# Substitutions in a nanobody against a BrnT family toxin

The target is a BrnT family toxin from the Microgenomates group.

Target sequence: MTVIKSLVWDDWNIDHIARHNVNPEEVEWVCSTRNVFAKGKQGTYKVIGQTQSGRYLTVIVAPRGRGWFYPVTARDSDKKEKRNVKNKIRT

Starting nanobody, numbered sequentially along the chain: EVQLVESGGGLVQAGGSLGLSCSASGLTSRPQYMGWYRQAPGKQREFVARISIFGFPVYADTVKGRFTISRDNAKNTVYLQMNSLKPEDTAVYYCSSEVDPYDEYWGQGTLVTVSS

Computed backbone of the complex, before any changes:
């Protein structure tokens, strides 16, 4: 069961994540499957998980109400983030 | 005016297949998600499947492996292919279209009856 129901996409966030070689399908997968959902800075949240291909992504999302979130950015996860998701998802 | 029209409902034998479609007209923006919900008599409406604007599907556990959702973005049309149907799939199936958190539209529903 995930916290995120739906994502809001516009030209800006699609282009922004593309700068990190991330596409919306990868973000949709991470947000809708097993992930770590944690509080981030200034009202944002971190979503850490694996894409269908096994790539570890960290997605920063801002809430938009009614379970909708806006992906602000997405990047490959760092080593600490990978360890965190491996430990929590396996349990 | 926004209208969602479902079609393809009907009577089918258990183990059979049925395809539903839903066309949305009057939308000002392409929906972020289109989907299907269902409601059996005396029960709450339940999620069946949805598909994102990029074609990423999500299914309810009860239908995974049996149902396939797809969409045609040019026509603002969503489809639901239902295989291996069971009597418990009997319900009114509703199409949904979600542009953003506050612009959500629903069809009138199409009845699917699965007989044993």
């Amino acid at each position: 069961m995930t916290v995120i129901k739906s994502l809001v996409w516009d030209d800006w966030n699609i282009d922004h994540i593309a700068r990190h070689n991330v596409n919306p399908e990868e973000v949709e997968w991470v947000c809708s499957t097993r992930n770590v959902f944690a509080k981030g800075k200034q009202g944002t949240y971190k979503v850490i998980g694996q894409t269908q291909s096994g790539r570890y992504l960290t997605v920063i999302v801002a809430p938009r109400g009614r379970g909708w979130f806006y992906p602000v950015t997405a990047r490959d996860s760092d080593k600490k983030e990978k360890r965190n998701v491996k430990n929590k998802i396996r349990t | 005016e926004v209208q969602l029209v479902e079609s393809g409902g009907g009577l089918v034998q258990a183990g059979g297949s049925l395809g539903l479609s839903c066309s949305a007209s009057g939308l000002t923006s392409r929906p972020q998600y289109m989907g299907w919900y269902r409601q059996a008599p005396g029960k709450q409406r339940e999620f069946v499947a949805r598909i994102s604007i990029f074609g990423f599907p999500v299914y309810a556990d009860t239908v995974k492996g049996r149902f396939t959702i797809s969409r045609d973005n040019a026509k603002n049309t969503v489809y639901l292919q239902m295989n291996s149907l069971k009597p418990e799939d009997t319900a009114v199936y509703y199409c949904s279209s979600e542009v953003d958190p506050y612009d959500e539209y629903w069809g009138q529903g199409t009845l699917v009856t699965v007989s044993s």

All structures and effects on binding described here are computed, not measured in a laboratory.

## Glutamine 32 to tyrosine, phenylalanine 54 to isoleucine

What happens when glutamine 32 to tyrosine in CDR1 is paired with phenylalanine 54 to isoleucine in CDR2?

Result: The design is a poorer predicted binder, so the starting nanobody remains the reference, the best design so far. Gln32 hydrogen-bonds to the backbone of target Trp9 and packs against Trp9 and Trp68, while Phe54 covers target Trp9, Ile14 and Pro24. The new design cannot be placed reliably, and neither substitution can be blamed alone.

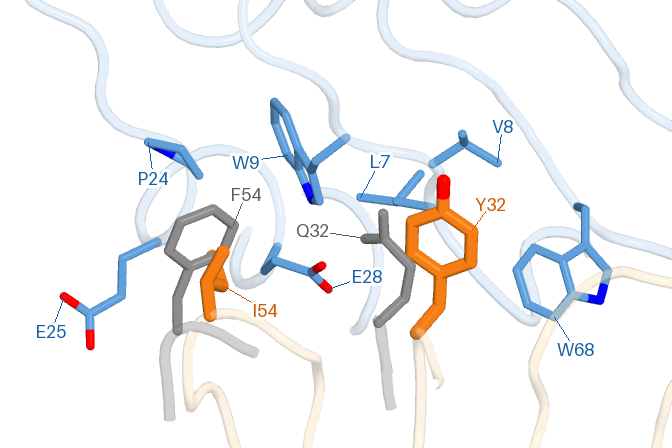
Glutamine 32 to tyrosine and phenylalanine 54 to isoleucine near target Trp9, Pro24 and Trp68, with old side chains gray, new ones orange and target residues blue. Only one of the repeated predictions is pictured each time, with dashes for its possible hydrogen bonds; a bond that most other predictions lack is treated as absent in the text.

## Aspartate 103 to glutamate

Does aspartate 103 to glutamate, in CDR3, matter?

Result: The substitution is computed to be favorable, and the design becomes the reference. Neither acidic side chain touches the target consistently, so contacts do not explain the gain.

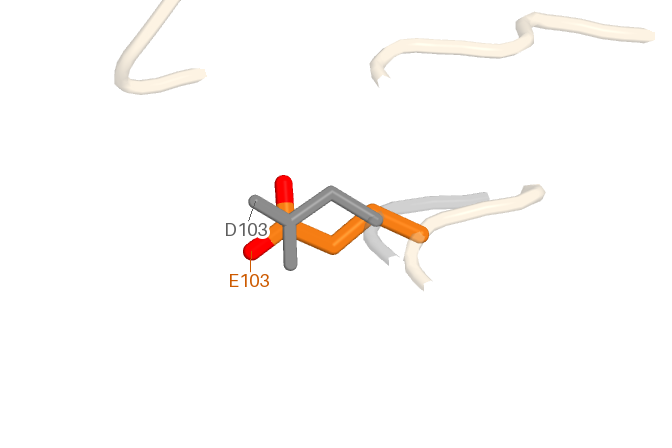
Aspartate 103 to glutamate, with no target residue close enough to draw.

## Proline 101 to tyrosine

How does proline 101 to tyrosine fare in CDR3?

Result: It is predicted to destabilize the complex greatly and is dropped. Pro101 rests against target Arg64 and Trp68, and its backbone hydrogen-bonds to Arg66. The tyrosine design has no dependable pose. Proline restricts the backbone, so it may be holding the loop in shape.

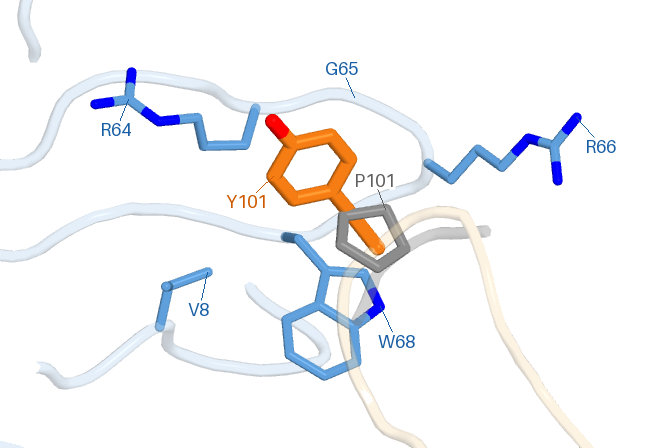
Proline 101 to tyrosine near target Arg64, Arg66 and Trp68.

## Tyrosine 33 to tryptophan

What follows from tyrosine 33 to tryptophan in CDR1?

Result: This design is expected to be a weaker binder, and the reference stays. Tyr33 packs against target Ser6, Glu28 and Trp68 and hydrogen-bonds to Glu28 and the Leu7 backbone. Tryptophan is bulkier and lacks the hydroxyl, which may spoil the fit, though its placement is too uncertain to tell.

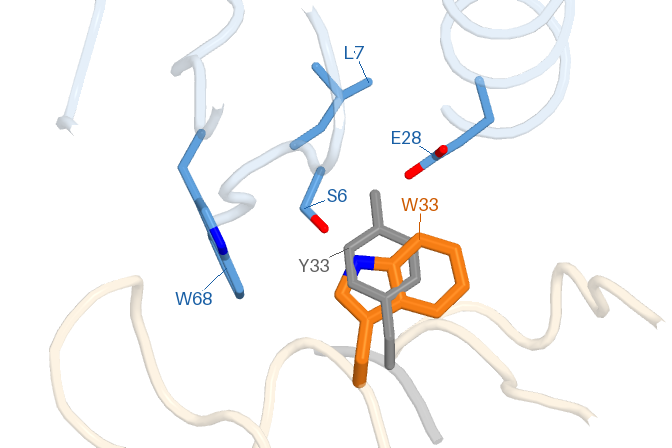
Tyrosine 33 to tryptophan near target Ser6, Leu7, Glu28 and Trp68.

## Glutamate 98 to arginine

What does reversing a CDR3 charge, glutamate 98 to arginine, do?

Result: It is expected to hurt badly and is not kept. Glu98 forms a salt bridge with target Lys5 and lies against Trp68. No trustworthy pose emerges with arginine, but a long, positive side chain could plausibly repel Lys5.

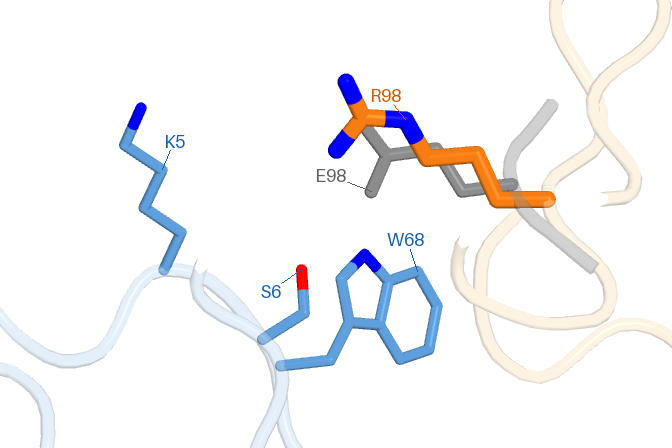
Glutamate 98 to arginine near target Lys5 and Trp68.

## Valine 58 to glutamate, aspartate 100 to glycine

How do valine 58 to glutamate in CDR2 and aspartate 100 to glycine in CDR3 work together?

Result: The pair is predicted to stabilize the complex greatly, and both pass into the reference. Before and after, position 58 only grazes target Ser32 and position 100 only grazes Trp68. Binder Glu98 even loses its salt bridge to Lys5. Glycine might let CDR3 settle differently, but the contacts neither explain the gain nor assign it to one substitution.

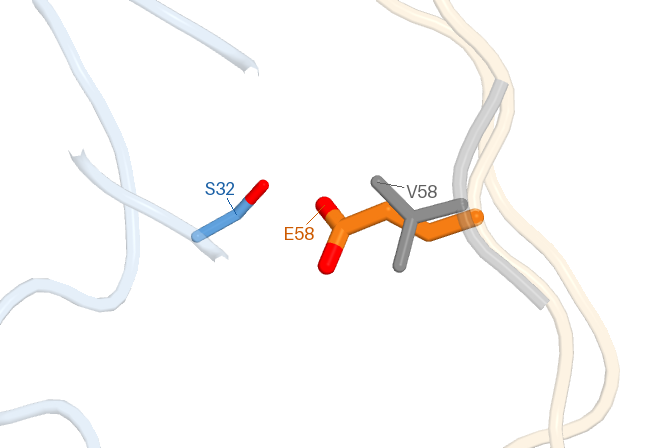
Valine 58 to glutamate near target Ser32.

## Valine 99 to leucine

What is the effect of valine 99 to leucine in CDR3?

Result: It is expected to help and joins the reference. Both side chains merely brush target Trp68, but contacts shift elsewhere. Binder Tyr33 lets go of target Glu28, which gains a hydrogen bond from binder Ser52 and packing from Phe54, while binder Phe56 reaches target Ser32. The benefit may therefore be indirect.

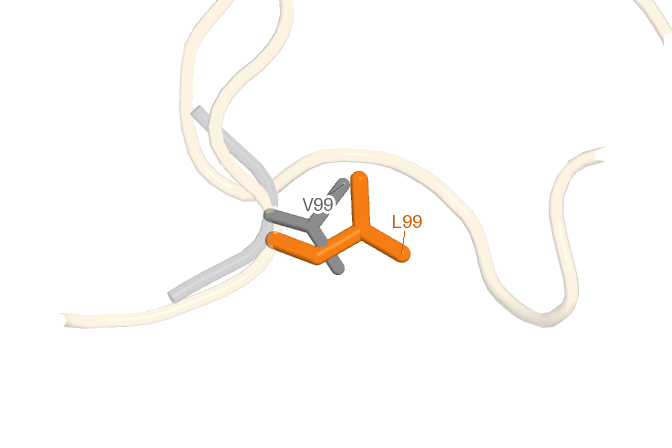
Valine 99 to leucine, with no target residue near enough to show.

## Phenylalanine 56 to methionine

How does phenylalanine 56 to methionine play out in CDR2?

Result: The design is a better predicted binder and takes over as the reference. Methionine keeps the packing against target Glu28 and Trp29 but gives up Ser32. A flexible, nonpolar chain may fit this helix face better than a rigid ring.

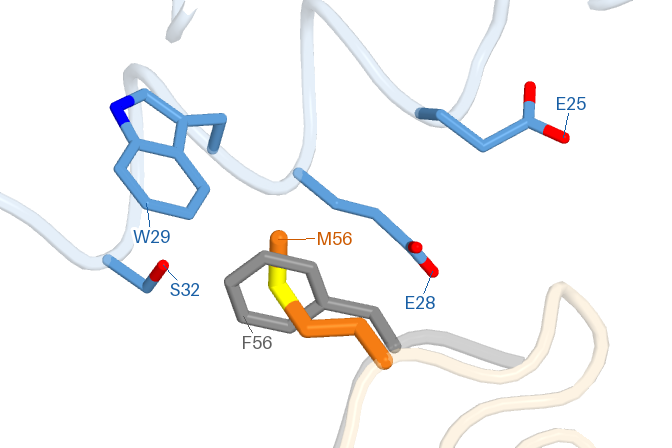
Phenylalanine 56 to methionine near target Glu28, Trp29 and Ser32.

## Methionine 56 to histidine

And what about methionine 56 to histidine?

Result: The substitution is computed to be unfavorable, so Met56 stays. Histidine also lies against target Glu28 and Trp29 and adds a hydrogen bond to Ser32. That bond may not repay the cost of shielding a polar ring from water.

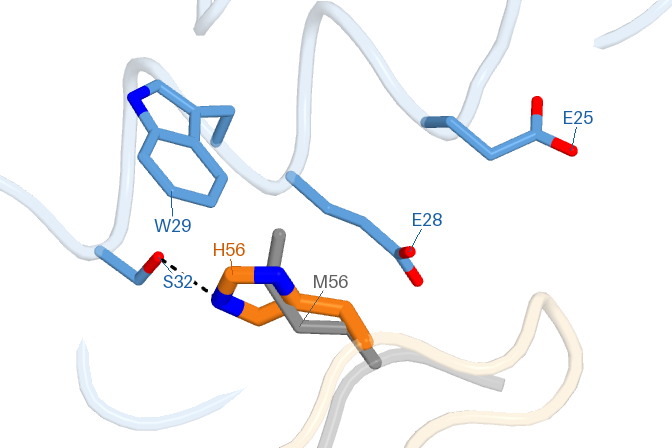
Methionine 56 to histidine near target Glu28, Trp29 and Ser32.

## Tyrosine 33 to valine, proline 101 to methionine

What comes of tyrosine 33 to valine in CDR1 with proline 101 to methionine in CDR3?

Result: This design is expected to be a much weaker binder and is set aside. The short valine loses the hydrogen bond to the target's Leu7 backbone and scarcely reaches Ser6 and Trp68. Met101 keeps proline's contacts and adds target Gly65, but lacks its backbone constraint. Either substitution could contribute.

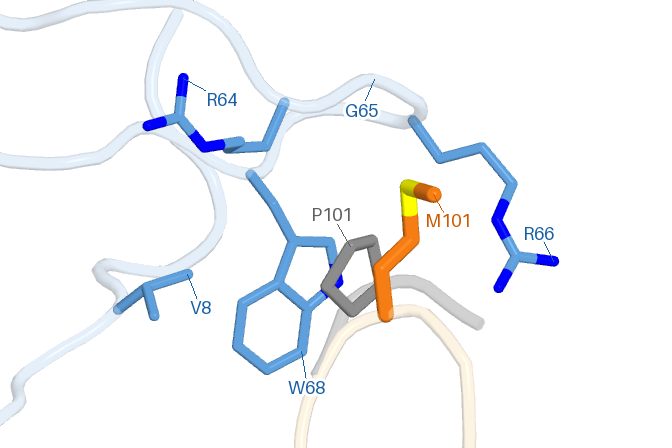
Proline 101 to methionine near target Arg64, Gly65, Arg66 and Trp68.

## Methionine 56 to tyrosine, proline 101 to valine

How does methionine 56 to tyrosine in CDR2 combine with proline 101 to valine in CDR3?

Result: Together they are computed to be highly unfavorable, and neither is kept. Tyr56 retains methionine's packing and hydrogen-bonds to target Ser32, while Val101 retains proline's contacts and adds packing on target Arg66. Elsewhere, binder Tyr33 replaces Ser52 in bonding to target Glu28, and binder Phe54 loses target Glu25. The cost cannot be divided between the substitutions.

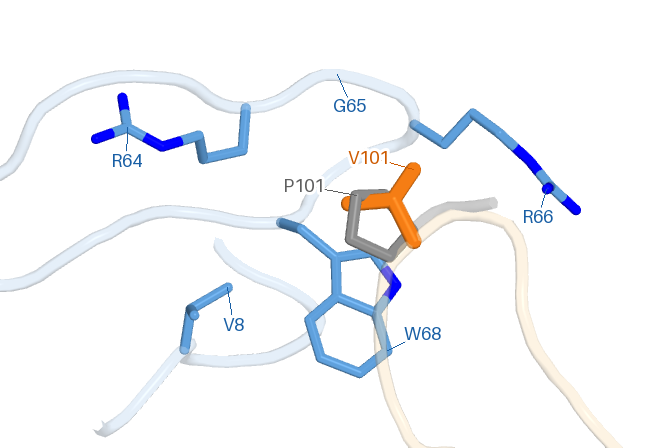
Proline 101 to valine near target Arg64, Arg66 and Trp68.

## Tyrosine 102 to arginine

What does tyrosine 102 to arginine do in CDR3?

Result: Predicted binding is about the same, and the reference keeps Tyr102, which packs against target Arg66. Arginine instead hydrogen-bonds to the backbone of target Arg64 and brings its positive charge close to that of Arg66. The gain and the costs may cancel.

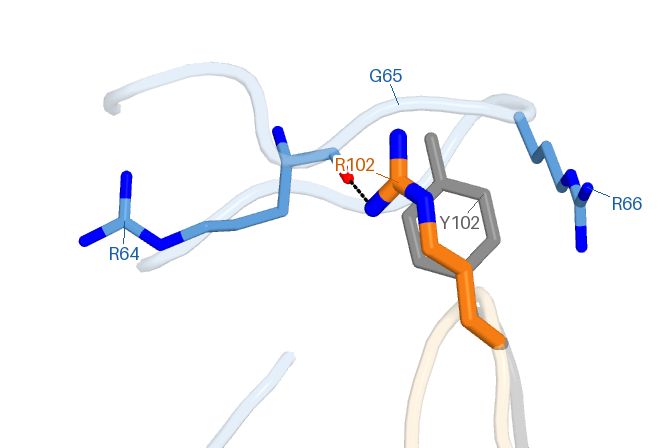
Tyrosine 102 to arginine near target Arg64 and Arg66.

## Glutamine 32 to valine

How does CDR1 respond to glutamine 32 to valine?

Result: The substitution is predicted to destabilize the complex severely and is dropped. Gln32 now packs against target Val8 and Trp68 and hydrogen-bonds to the Trp9 backbone. Valine, shorter and without an amide, keeps only Trp68, which probably explains the loss. Target Glu28 also switches its hydrogen bond from binder Ser52 to Tyr33.

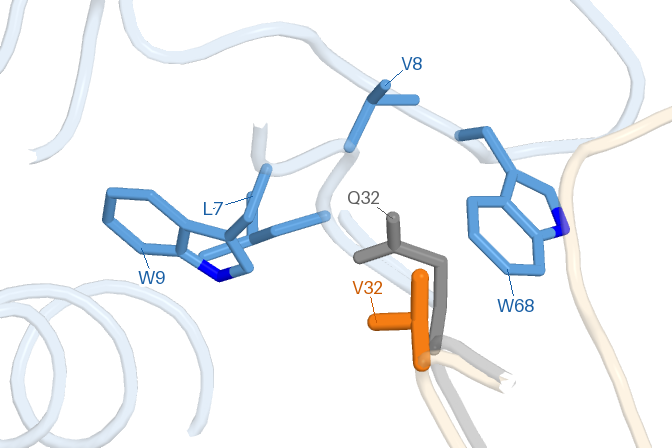
Glutamine 32 to valine near target Val8, Trp9 and Trp68.

## Glutamate 98 to alanine

What changes with glutamate 98 to alanine in CDR3?

Result: It is computed to be roughly neutral, and Glu98 stays. Both residues pack against target Trp68. The reference has already lost the salt bridge to Lys5, so the negative charge seems dispensable here.

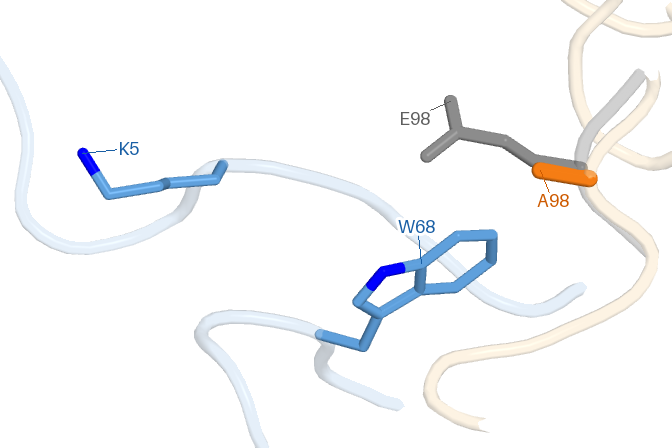
Glutamate 98 to alanine near target Lys5 and Trp68.

## Proline 101 to methionine

What does proline 101 to methionine do by itself?

Result: The design is a far poorer predicted binder, so proline stays. Methionine spreads over target Arg64, Gly65, Arg66 and Trp68, but the backbone hydrogen bond to Arg66 disappears, as does binder Tyr102's packing there. This substitution alone could account for the earlier loss alongside Val33. Loop shape seems to matter more than broader contact.

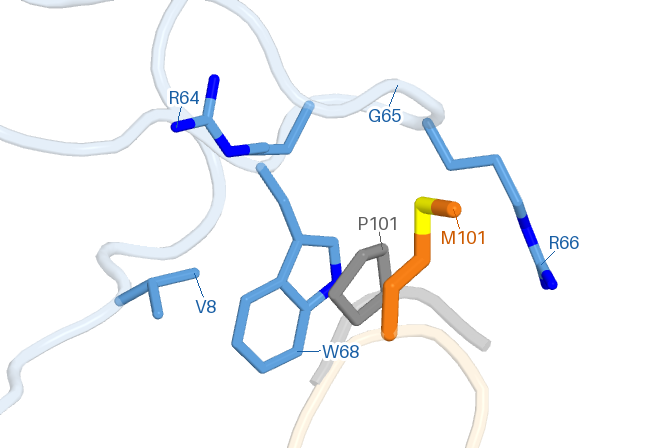
Proline 101 to methionine near target Arg64, Gly65, Arg66 and Trp68.

## Glutamine 32 to tryptophan

Where does glutamine 32 to tryptophan lead in CDR1?

Result: It is expected to hurt greatly, and the reference stands. Trp32 keeps the hydrogen bond to the backbone of target Trp9 and packs on that residue, but leaves Val8 and Trp68. Binder Phe54 loses target Ile14, and target Glu28 again trades binder Ser52 for Tyr33. The site appears to need glutamine's slim shape as well as its hydrogen bond.

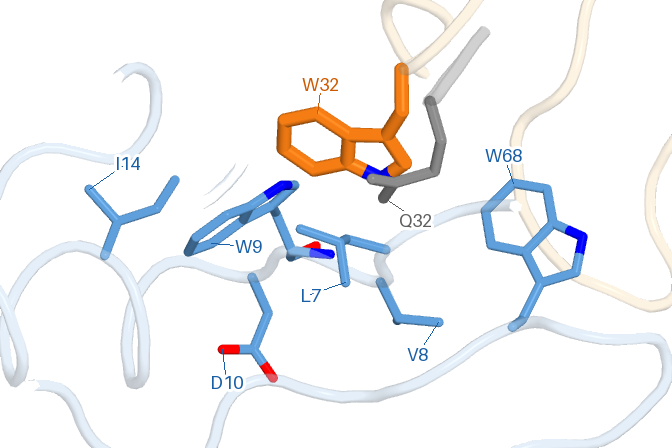
Glutamine 32 to tryptophan near target Val8, Trp9, Ile14 and Trp68.

## Phenylalanine 54 to serine, proline 101 to glutamate

What is the effect of phenylalanine 54 to serine in CDR2 with proline 101 to glutamate in CDR3?

Result: Much weaker binding is expected, and neither is kept. Serine trades packing on target Trp9, Ile14, Pro24, Glu25 and Glu28 for a hydrogen bond to Glu28, while binder Ile53 picks up Trp9. Glu101 keeps the backbone bond to target Arg66 and packing on Trp68, but loses Arg64. Both may be costly, though this design cannot separate them.

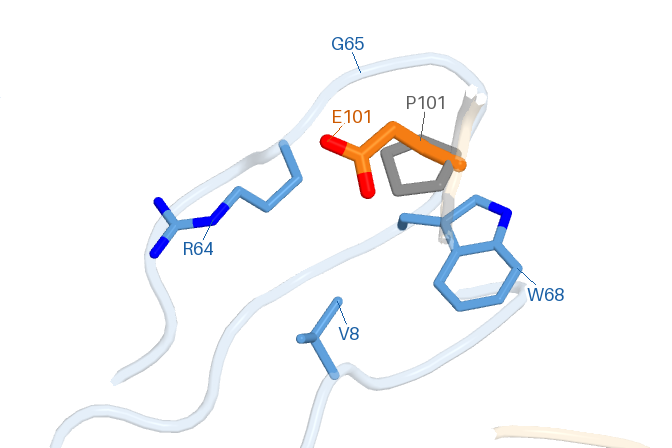
Proline 101 to glutamate near target Arg64 and Trp68.

## The resulting design

The best design carries phenylalanine 56 to methionine, valine 58 to glutamate, valine 99 to leucine, aspartate 100 to glycine and aspartate 103 to glutamate. It is a far better predicted binder than the start, with a confidently modelled interface.

Final sequence: EVQLVESGGGLVQAGGSLGLSCSASGLTSRPQYMGWYRQAPGKQREFVARISIFGMPEYADTVKGRFTISRDNAKNTVYLQMNSLKPEDTAVYYCSSELGPYEEYWGQGTLVTVSS

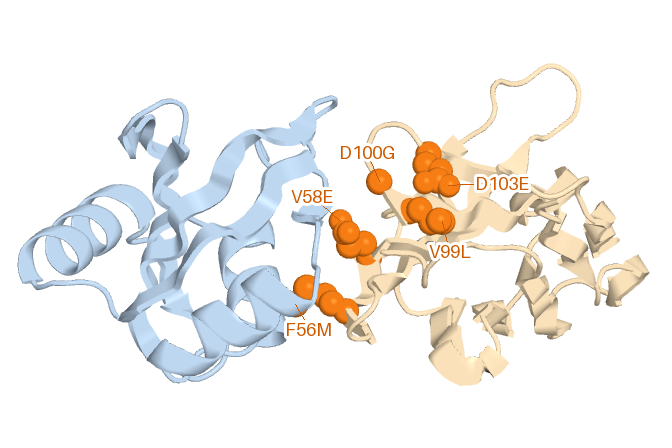
The whole final complex, with the target pale blue, the binder pale orange and side chains that differ from the start as orange spheres.

## What does this target want from a binder?

Along the target's strand from Lys5 to Trp9, the predictions favor side chains that hydrogen-bond to the backbone: the binder's slim Gln32, aromatic Tyr33 and Arg50, the last never varied. On the target's helical surface, they favor flexible, nonpolar Met56 against Glu28 and Trp29. Binder Ser52 bonds to Glu28, and Phe54 supplies broad hydrophobic packing, although it is never replaced alone.

Beside target Arg64, Arg66 and Trp68, the predictions strongly favor binder Pro101, since every design without it fares far worse. Binder position 98 tolerates alanine and position 102 arginine. Most of the retained substitutions, Glu58, Leu99, Gly100 and Glu103, barely meet the target, so such peripheral positions are worth exploring.

The predictions argue against valine or tryptophan at binder position 32, tryptophan at 33, a polar ring at 56, arginine at 98 near target Lys5, and giving up Pro101 for extra contacts.